Designing an antibody Fv against PqqD

The site on coenzyme PQQ synthesis protein D (PqqD) from Bacillota poses a mixed chemical problem. Its helices and loops present hydrophobic side chains beside charged ones, along with backbone groups that need hydrogen-bond partners once water is displaced. A binder has to cover the greasy surface without leaving the polar groups unsatisfied.

Target sequence: MKIKEGLILRNIAGSTVVVSTGEASLDFYGMIKLNQTGKVVWEGIDKGLSEKEIVLKLLDEYDVEKDIIESDVHNMINQMYEAGFLVDE

Starting design: VH: EVQLVESGGGLVQPGGSLRLSCAASGFIFNWFGMHWVRQAPGKGLEWVARIRTYAGDTRYADSVKGRFTISADTSKNTAYLQMNSLRAEDTAVYYCARGVRFDGRPGEFLKYWGQGTLVTVSS VL: DIQMTQSPSSLSASVGDRVTITCRASQDLYYRDDNLLAWYQQKPGKAPKLLIYWASSLQSGVPSRFSGSGSGTDFTLTISSLQPEDFATYYCQQVLSTTWTFGQGTKVEIK

Structure prediction before any mutation:
Amino acid sequence: MKIKEGLILRNIAGSTVVVSTGEASLDFYGMIKLNQTGKVVWEGIDKGLSEKEIVLKLLDEYDVEKDIIESDVHNMINQMYEAGFLVDE
Amino acid sequence: EVQLVESGGGLVQPGGSLRLSCAASGFIFNWFGMHWVRQAPGKGLEWVARIRTYAGDTRYADSVKGRFTISADTSKNTAYLQMNSLRAEDTAVYYCARGVRFDGRPGEFLKYWGQGTLVTVSS
Amino acid sequence: DIQMTQSPSSLSASVGDRVTITCRASQDLYYRDDNLLAWYQQKPGKAPKLLIYWASSLQSGVPSRFSGSGSGTDFTLTISSLQPEDFATYYCQQVLSTTWTFGQGTKVEIK
């Protein structure tokens, strides 16, 4: 999995938003906002981390039960696919 | 888990107004398009309206244009359909649906649906 | 609006039969690399279920006996071996234009 080409993150007025460039601008416009979990998952994918590696990173940073983090990351990745932010290699 | 729950259906006289709600949960509301699709008793599906919540961009079927207004309140994770100047032919079960994309490619497809709410327009 | 016409309006078939349903669009649905057409299944009293996207791509969890084919204006949904649970109405839908349209539906009845 990887981020769709032409989508990048920007901070605008304290919010993390998805900004489109190039051909991606044909399909994505407006104010698509990420929450904190979405930002961490996005950045992990952009660095080439797997779902499991993203979960491990969050477990190291936060005192939250593993099954909760696994569920949240899995759900976030599925939503990113359905929103058109992710593509298969 | 994605859930969509319609409400606000009921009996209304011709020329009347009604507001439908679609309460959404289990997903990030601002990331997706929300749609209304209706089905008259014993008839096929008719797409009614769409809003892209992240852009506020709306589209309507010709049969409802000027009478119906789709809107969304992102803070409440709720889409609305304001129906004015109702006619007998607007009698239907009204579904809300959430669009999805595949592989970052063109096309939005209706994967998630509510159970529907019945609107009856009768004297 | 792009008009969508399905054929037949209804059919009756036995378990194990191969069933084909056709859908014709009034305009070419090809955009970039994809035909922007979906197929849905609806059982009585239930909301529709997405079966096929991009005319031929099978949605996750949909049995492999379902397949979609065709391009441009002419599309086909095939059920290779009809099962009792396939009793339903099937709809095609175009998602190319800014105003979406469904076909009128095809009711499949099991003998």
């Amino acid at each position: 999995m990887k981020i769709k080409e032409g989508l990048i993150l920007r901070n605008i007025a304290g919010s993390t938003v998805v900004v489109s460039t190039g051909e991606a601008s044909l399909d994505f416009y407006g104010m698509i906002k990420l929450n904190q979990t979405g930002k961490v998952v996005w950045e992990g994918i952009d660095k080439g981390l797997s779902e499991k590696e993203i979960v491990l990173k969050l477990l190291d940073e936060y005192d939250v039960e593993k099954d909760i983090i696994e569920s949240d990351v899995h759900n976030m990745i599925n939503q990113m696919y359905e929103a058109g932010f992710l593509v298969d290699e | 888990e994605v859930q969509l729950v319609e409400s606000g259906g009921g009996l209304v006289q011709p020329g009347g107004s009604l507001r439908l709600s679609c309460a959404a949960s289990g997903f990030i509301f601002n990331w997706f398009g929300m749609h209304w699709v209706r089905q008259a008793p014993g008839k096929g599906l008719e797409w009614v309206a769409r809003i892209r919540t992240y852009a506020g961009d709306t589209r309507y079927a010709d049969s409802v244009k000027g009478r119906f207004t789709i809107s969304a309140d992102t803070s409440k994770n709720t889409a609305y359909l304001q129906m004015n100047s109702l006619r007998a032919e607007d009698t239907a079960v009204y579904y809300c649906a959430r669009g999805v994309r595949f592989d970052g490619r063109p096309g939005e497809f209706l994967k998630y649906w509510g159970q529907g709410t019945l609107v009856t327009v009768s004297s | 609006d792009i008009q969508m016409t399905q054929s037949p309006s209804s059919l009756s078939a036995s378990v194990g039969d191969r069933v084909t349903i056709t859908c014709r669009a009034s305009q070419d649905l090809y955009y970039r690399d994809d035909n922007l057409l979906a197929w849905y299944q609806q059982k009585p009293g239930k909301a529709p279920k997405l079966l096929i996207y991009w005319a031929s791509s099978l949605q996750s969890g949909v049995p492999s006996r379902f397949s979609g084919s065709g391009s441009g204006t002419d599309f086909t949904l095939t059920i290779s071996s009809l099962q009792p649970e396939d009793f339903a109405t099937y709809y095609c839908q175009q998602v190319l234009s800014t105003t979406w349209t469904f076909g009128q539906g095809t009711k499949v009845e099991i003998k």

All structures and binding changes here come from a computational assessment of predicted interfaces, and none is measured. Binder residues carry H: for the heavy chain or L: for the light chain, and target residues have no prefix. Numbering is sequential along each chain.

The first design combines H:N30->G and H:R105->I, and its predicted affinity is higher than the start's. In CDR-H1, H:N30 hydrogen-bonds to the backbone of M31 and K33, whereas glycine only grazes I32. Neither residue at H:105, in CDR-H3, holds a steady contact, but nearby H:R101 and H:P106 gain contacts with D27. The loops may settle more favorably despite the lost bonds. Both mutations carry forward.

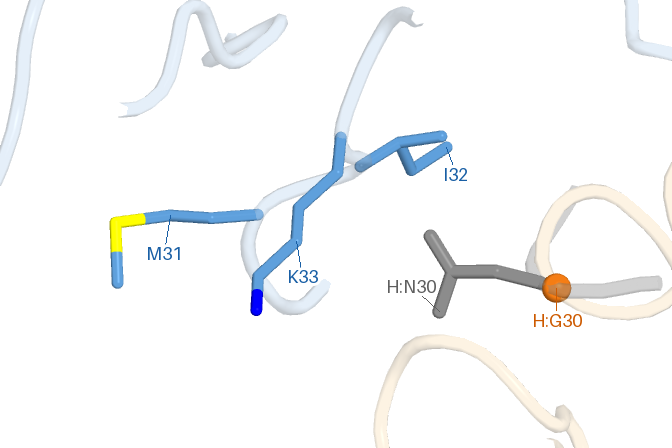
H:N30->G beside M31, I32 and K33, with the old side chain gray, the new one orange and target residues blue. Here and below, any dashes link polar atoms that lie close in one sampled model; the text goes by what most predictions agree on, which may be fewer bonds.

With H:F32->R and H:R52->N, predicted affinity is much lower than for the best design so far. H:F32 in CDR-H1 lies against the helical residues Q79, E82 and A83, while H:R52 in CDR-H2 only brushes D27 and Y29. The variant has no reliable pose, so its contacts are unknown, but lost aromatic packing is a plausible cause.

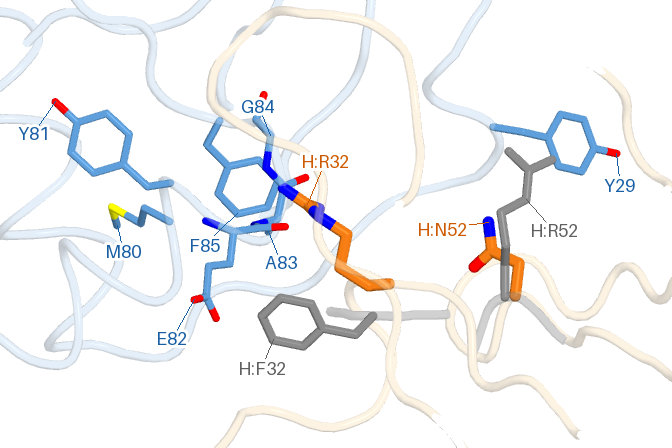
H:F32->R and H:R52->N, laid onto the earlier pose near Y29, E82 and A83.

Pairing H:F32->L with H:A55->L also makes predicted affinity much lower, and the complex cannot be placed with confidence. Leucine keeps H:32 hydrophobic but lacks the flat ring that meets the helix. At H:55, it may crowd Y29 where alanine fits. Either change could be responsible.

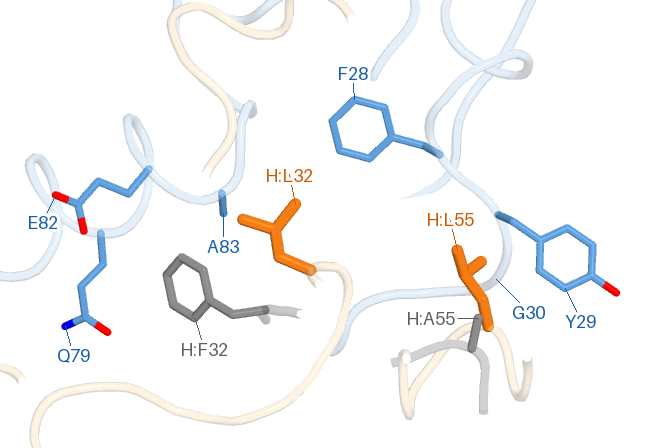
H:F32->L and H:A55->L, laid onto the earlier pose near Y29, Q79, E82 and A83.

Next come H:G30->S and H:F32->L, for which predicted affinity is again far lower. Serine adds a side chain near I32, and leucine removes the ring from Q79, E82 and A83. No dependable pose emerges. Replacing H:F32 is common to this design and the previous two, which suggests that the ring matters, although it is never changed alone.

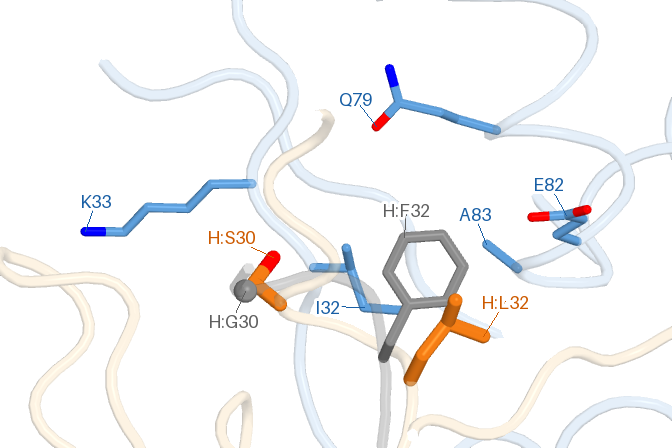
H:F32->L and H:G30->S, laid onto the earlier pose near I32, K33, Q79 and E82.

The design with H:I28->V and H:D57->F has much lower predicted affinity. In CDR-H1, valine keeps the backbone hydrogen bond to Q79 but loses isoleucine's packing against M76 and Q79, probably because it is too short. In CDR-H2, aspartate's faint contact with Y29 gives way to an equally faint one with G30, so the new ring finds little to cover.

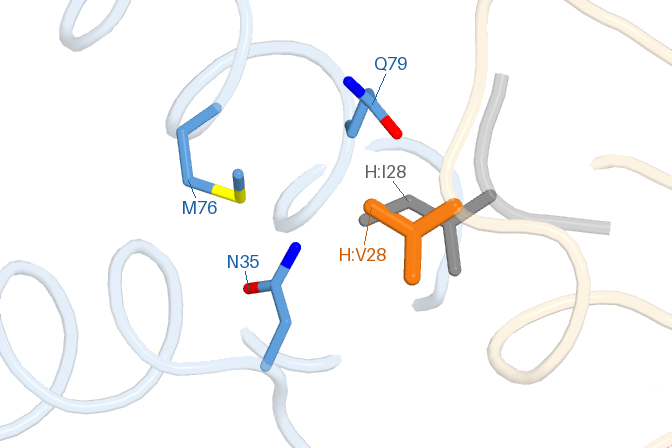
H:I28->V beside N35, M76 and Q79.

H:R98->W and H:R101->G, both in CDR-H3, leave predicted affinity far lower. H:R98 forms a salt bridge with E82, and H:R101 hydrogen-bonds to the backbones of D27 and E82. The variant yields no trustworthy pose. Removing positive charge beside these acidic residues is a likely cost, and glycine may also loosen the loop.

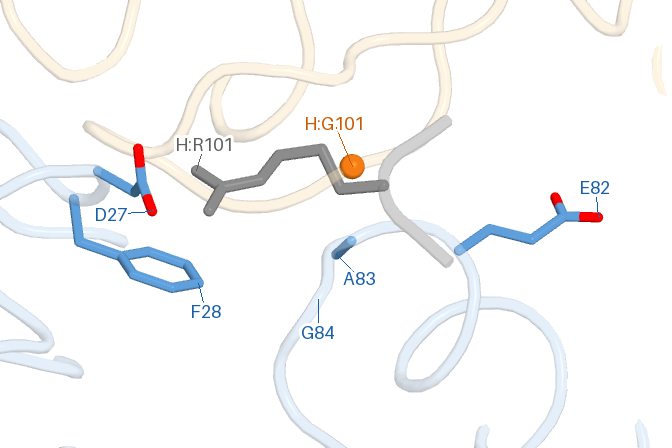
H:R101->G, laid onto the earlier pose near D27, F28 and E82.

H:R52->Y, made alone, gives higher predicted affinity. Where arginine only skims D27 and Y29, tyrosine packs against Y29, so an aromatic ring seems the better partner for this aromatic loop residue. Elsewhere, H:R101 gains packing with A83 and G84, H:D103 bonds to the D88 backbone, and H:P106 loses its packing with D27. The tyrosine is kept.

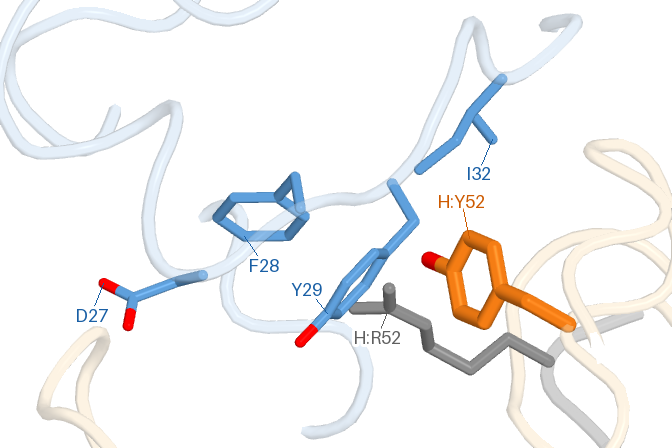
H:R52->Y beside D27, F28, Y29 and I32.

Predicted affinity is higher again with H:I28->L and H:P106->R. Leucine reproduces isoleucine's contacts with M76 and Q79. In CDR-H3, arginine lies against D27, which proline scarcely reaches, and its charge plausibly suits that acid. H:Y54 also gains packing with F28 and a backbone bond to M31, while H:W31 and H:R101 lose some packing. The mutations carry forward together.

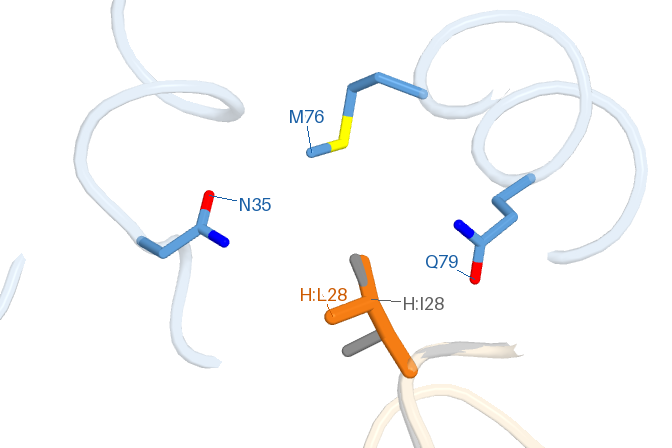
H:I28->L beside N35, M76 and Q79.

After H:L28->I and H:Y54->W, predicted affinity is essentially unchanged. Isoleucine makes the same contacts as leucine. In CDR-H2, tryptophan still meets I32, but trades tyrosine's F28 packing and M31 backbone bond for G30 packing and a bond to the Y29 backbone. H:A55 loses its hold on Y29. The exchanges appear to balance, and neither mutation is kept.

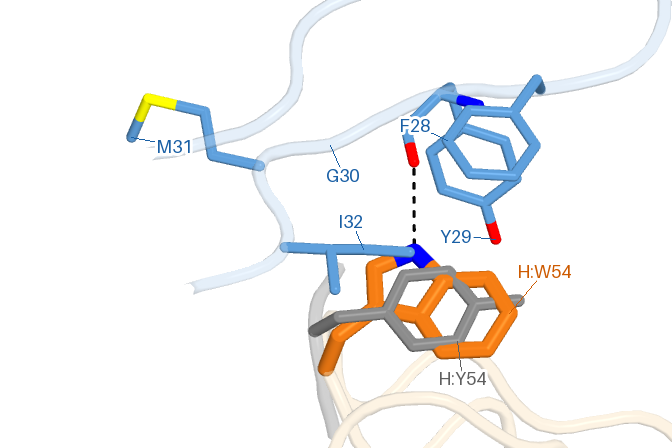
H:Y54->W beside F28, Y29, G30, M31 and I32.

In the light chain, L:D34->L and L:T99->P bring higher predicted affinity. Neither position, in CDR-L1 and CDR-L3 respectively, touches the target steadily before or after, so direct contacts do not explain the gain. The effect may pass through CDR-H3, where H:R101 gains F28 packing and swaps its A83 packing for a bond to that residue's backbone, and the H:D103 backbone bonds to K4. This becomes the best design so far.

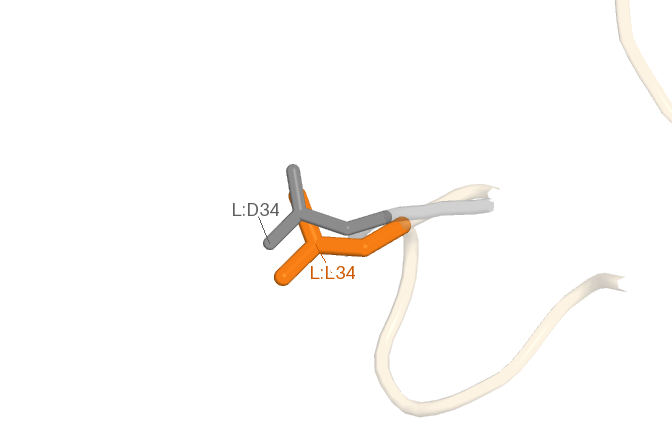
L:D34->L, with no target residue near enough to draw.

H:Y54->Q with H:R101->T makes predicted affinity much lower. H:Y54 contacts F28, M31 and I32, while H:R101 spans from D27 and F28 to E82, A83 and G84. Neither replacement keeps a stable contact. The pose shifts, and H:A55 and H:D57 lose Y29, suggesting that one or both of the larger side chains help position the binder.

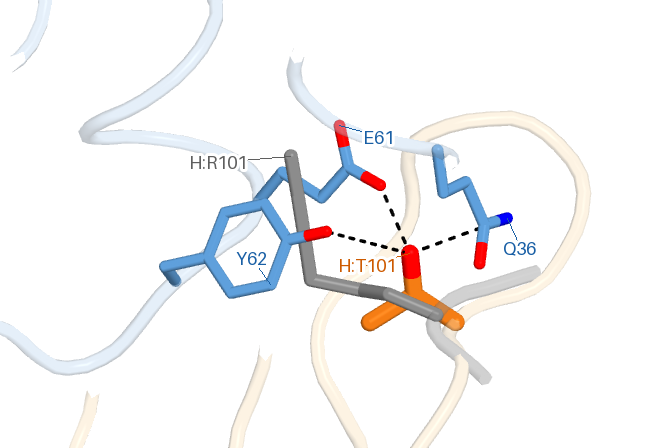
H:R101->T, with the old binder laid onto the new pose near Q36, E61 and Y62.

For H:D103->G and H:R106->P, predicted affinity is lower. Glycine retains the backbone bond to K4 but gives up packing with V87. Proline still lies against D27 but, having no amide hydrogen, cannot donate a backbone hydrogen bond, and that link to D27 disappears. L:Y31 also loses its D27 packing, and L:R32 its bond to the E23 backbone. These small losses may add up.

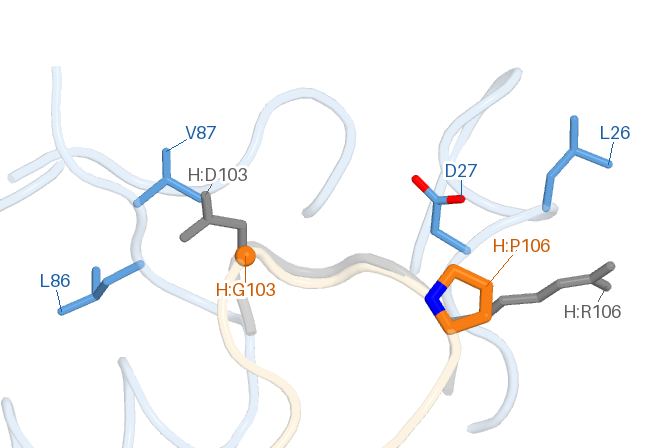
H:D103->G and H:R106->P beside L26, D27, L86 and V87.

Combining H:G30->T and H:I105->A gives far lower predicted affinity. Threonine only grazes I32 and K33, while alanine packs against K4, F28 and G84, engaging more than isoleucine does. However, CDR-H2 rearranges: H:Y54 exchanges its F28 contact and M31 backbone bond for packing with M31 and K33, and H:A55 loses Y29. A side chain at H:30 may disturb that neighboring loop, though the two mutations are not separated.

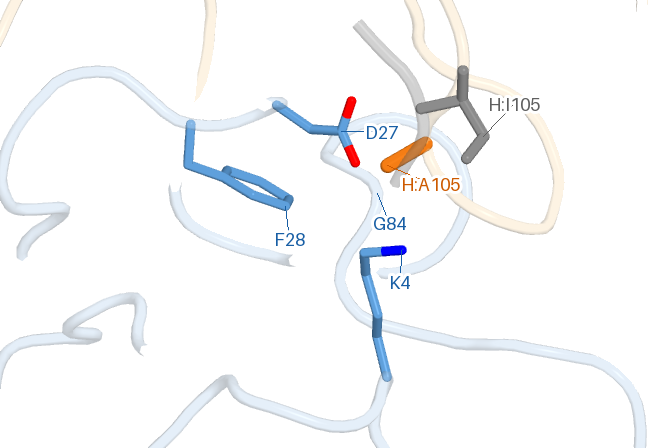
H:I105->A beside K4, D27, F28 and G84.

Predicted affinity holds about level with H:L28->I and L:P99->V. Isoleucine again matches leucine at M76 and Q79, and L:99 still makes no steady contact. H:R101 loses its bond to the A83 backbone with little apparent cost. Both positions seem to tolerate these swaps, and the best design so far stays as it is.

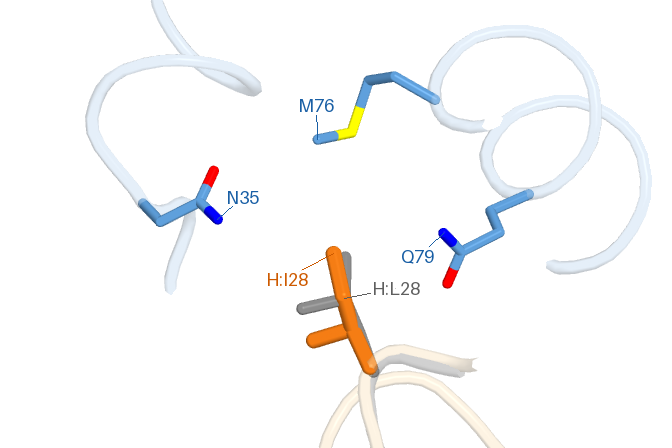
H:L28->I beside N35, M76 and Q79.

With H:R101->G and H:Y112->F, predicted affinity is much lower, and no reliable pose is found. Glycine removes the side chain that reaches D27 and F28, and phenylalanine lacks the hydroxyl with which H:Y112, in CDR-H3, can hydrogen-bond to E82. The result fits an important role for H:R101, but the missing hydroxyl may contribute.

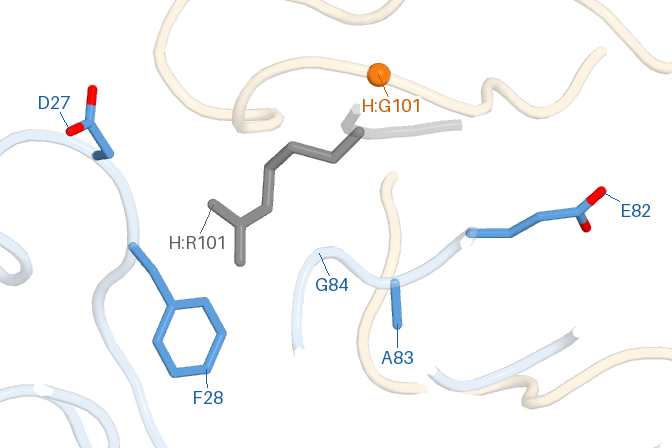
H:R101->G, laid onto the earlier pose near D27, F28, E82, A83 and G84.

H:I105->V and L:R32->D send predicted affinity far lower. In CDR-L1, L:R32 forms salt bridges with E23 and D27 and bonds to the E23 backbone. Aspartate keeps none of this, and valine loses isoleucine's slight touch on K4 and D27. H:Y54 and H:R101 also lose F28. Reversing the charge beside an acidic patch is the likelier cause, though it is not tested alone.

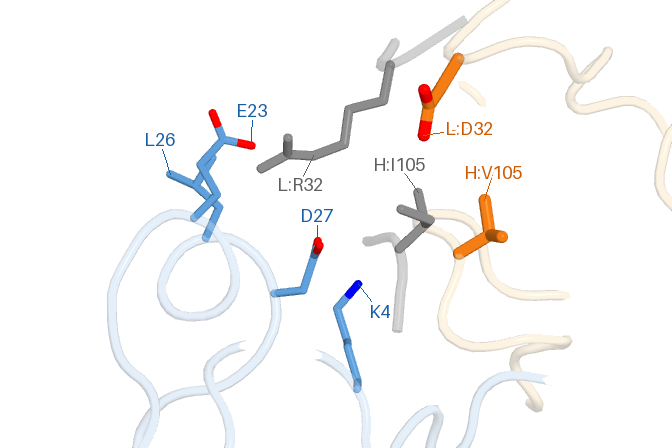
H:I105->V and L:R32->D beside K4, E23, L26 and D27.

The design carrying H:R101->Y and H:G104->S has much lower predicted affinity, and its pose is uncertain. Tyrosine offers bulk but lacks arginine's charge and flexible reach toward the D27 backbone. Serine adds a side chain where glycine passes near K4, D27 and G84, and may restrict the loop. Neither is kept.

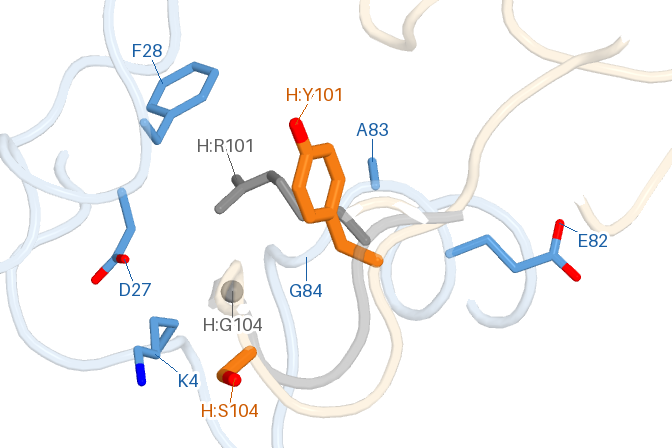
H:R101->Y and H:G104->S, laid onto the earlier pose near K4, D27, F28 and E82.

The best design overall carries H:N30->G, H:R105->I, H:R52->Y, H:I28->L, H:P106->R, L:D34->L and L:T99->P. Its predicted affinity is much higher than the start's, and its interface is modelled with confidence.

Final design: VH: EVQLVESGGGLVQPGGSLRLSCAASGFLFGWFGMHWVRQAPGKGLEWVARIYTYAGDTRYADSVKGRFTISADTSKNTAYLQMNSLRAEDTAVYYCARGVRFDGIRGEFLKYWGQGTLVTVSS VL: DIQMTQSPSSLSASVGDRVTITCRASQDLYYRDLNLLAWYQQKPGKAPKLLIYWASSLQSGVPSRFSGSGSGTDFTLTISSLQPEDFATYYCQQVLSTPWTFGQGTKVEIK

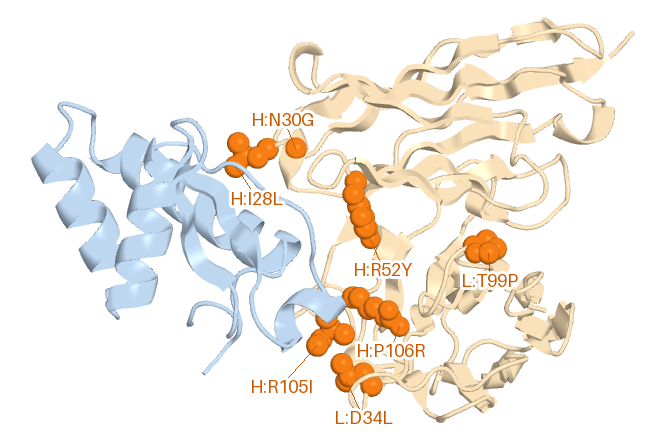
The whole final complex, with the target pale blue, the binder pale orange and side chains that differ from the start as orange spheres.

The predictions favor a hydrophobic center built on CDR-H1. H:W31, which is never mutated, lies against I32, L34, M76, Q79, M80 and F85. It is flanked by phenylalanine at H:32 and leucine or isoleucine at H:28 on the target helix, with glycine at H:30. In CDR-H2, they favor aromatic rings against the loop from F28 to I32: tyrosine at H:52, the only mutation tested alone, and tyrosine or tryptophan at H:54.

Around that center, the predictions favor positive charge and hydrogen-bond donors facing the target's acids. H:R98, H:K111 and H:Y112 surround E82, H:R106 and L:Y31 meet D27, L:R32 pairs with both E23 and D27, and H:R101 links backbone groups on either side of the site. Positions without direct contact, such as L:34 and L:99, are also worth varying. With the caution that the evidence comes from paired mutations, the predictions argue against replacing H:F32 or H:R101, shortening H:28 to valine, adding a side chain at H:30, or placing an acid at L:32.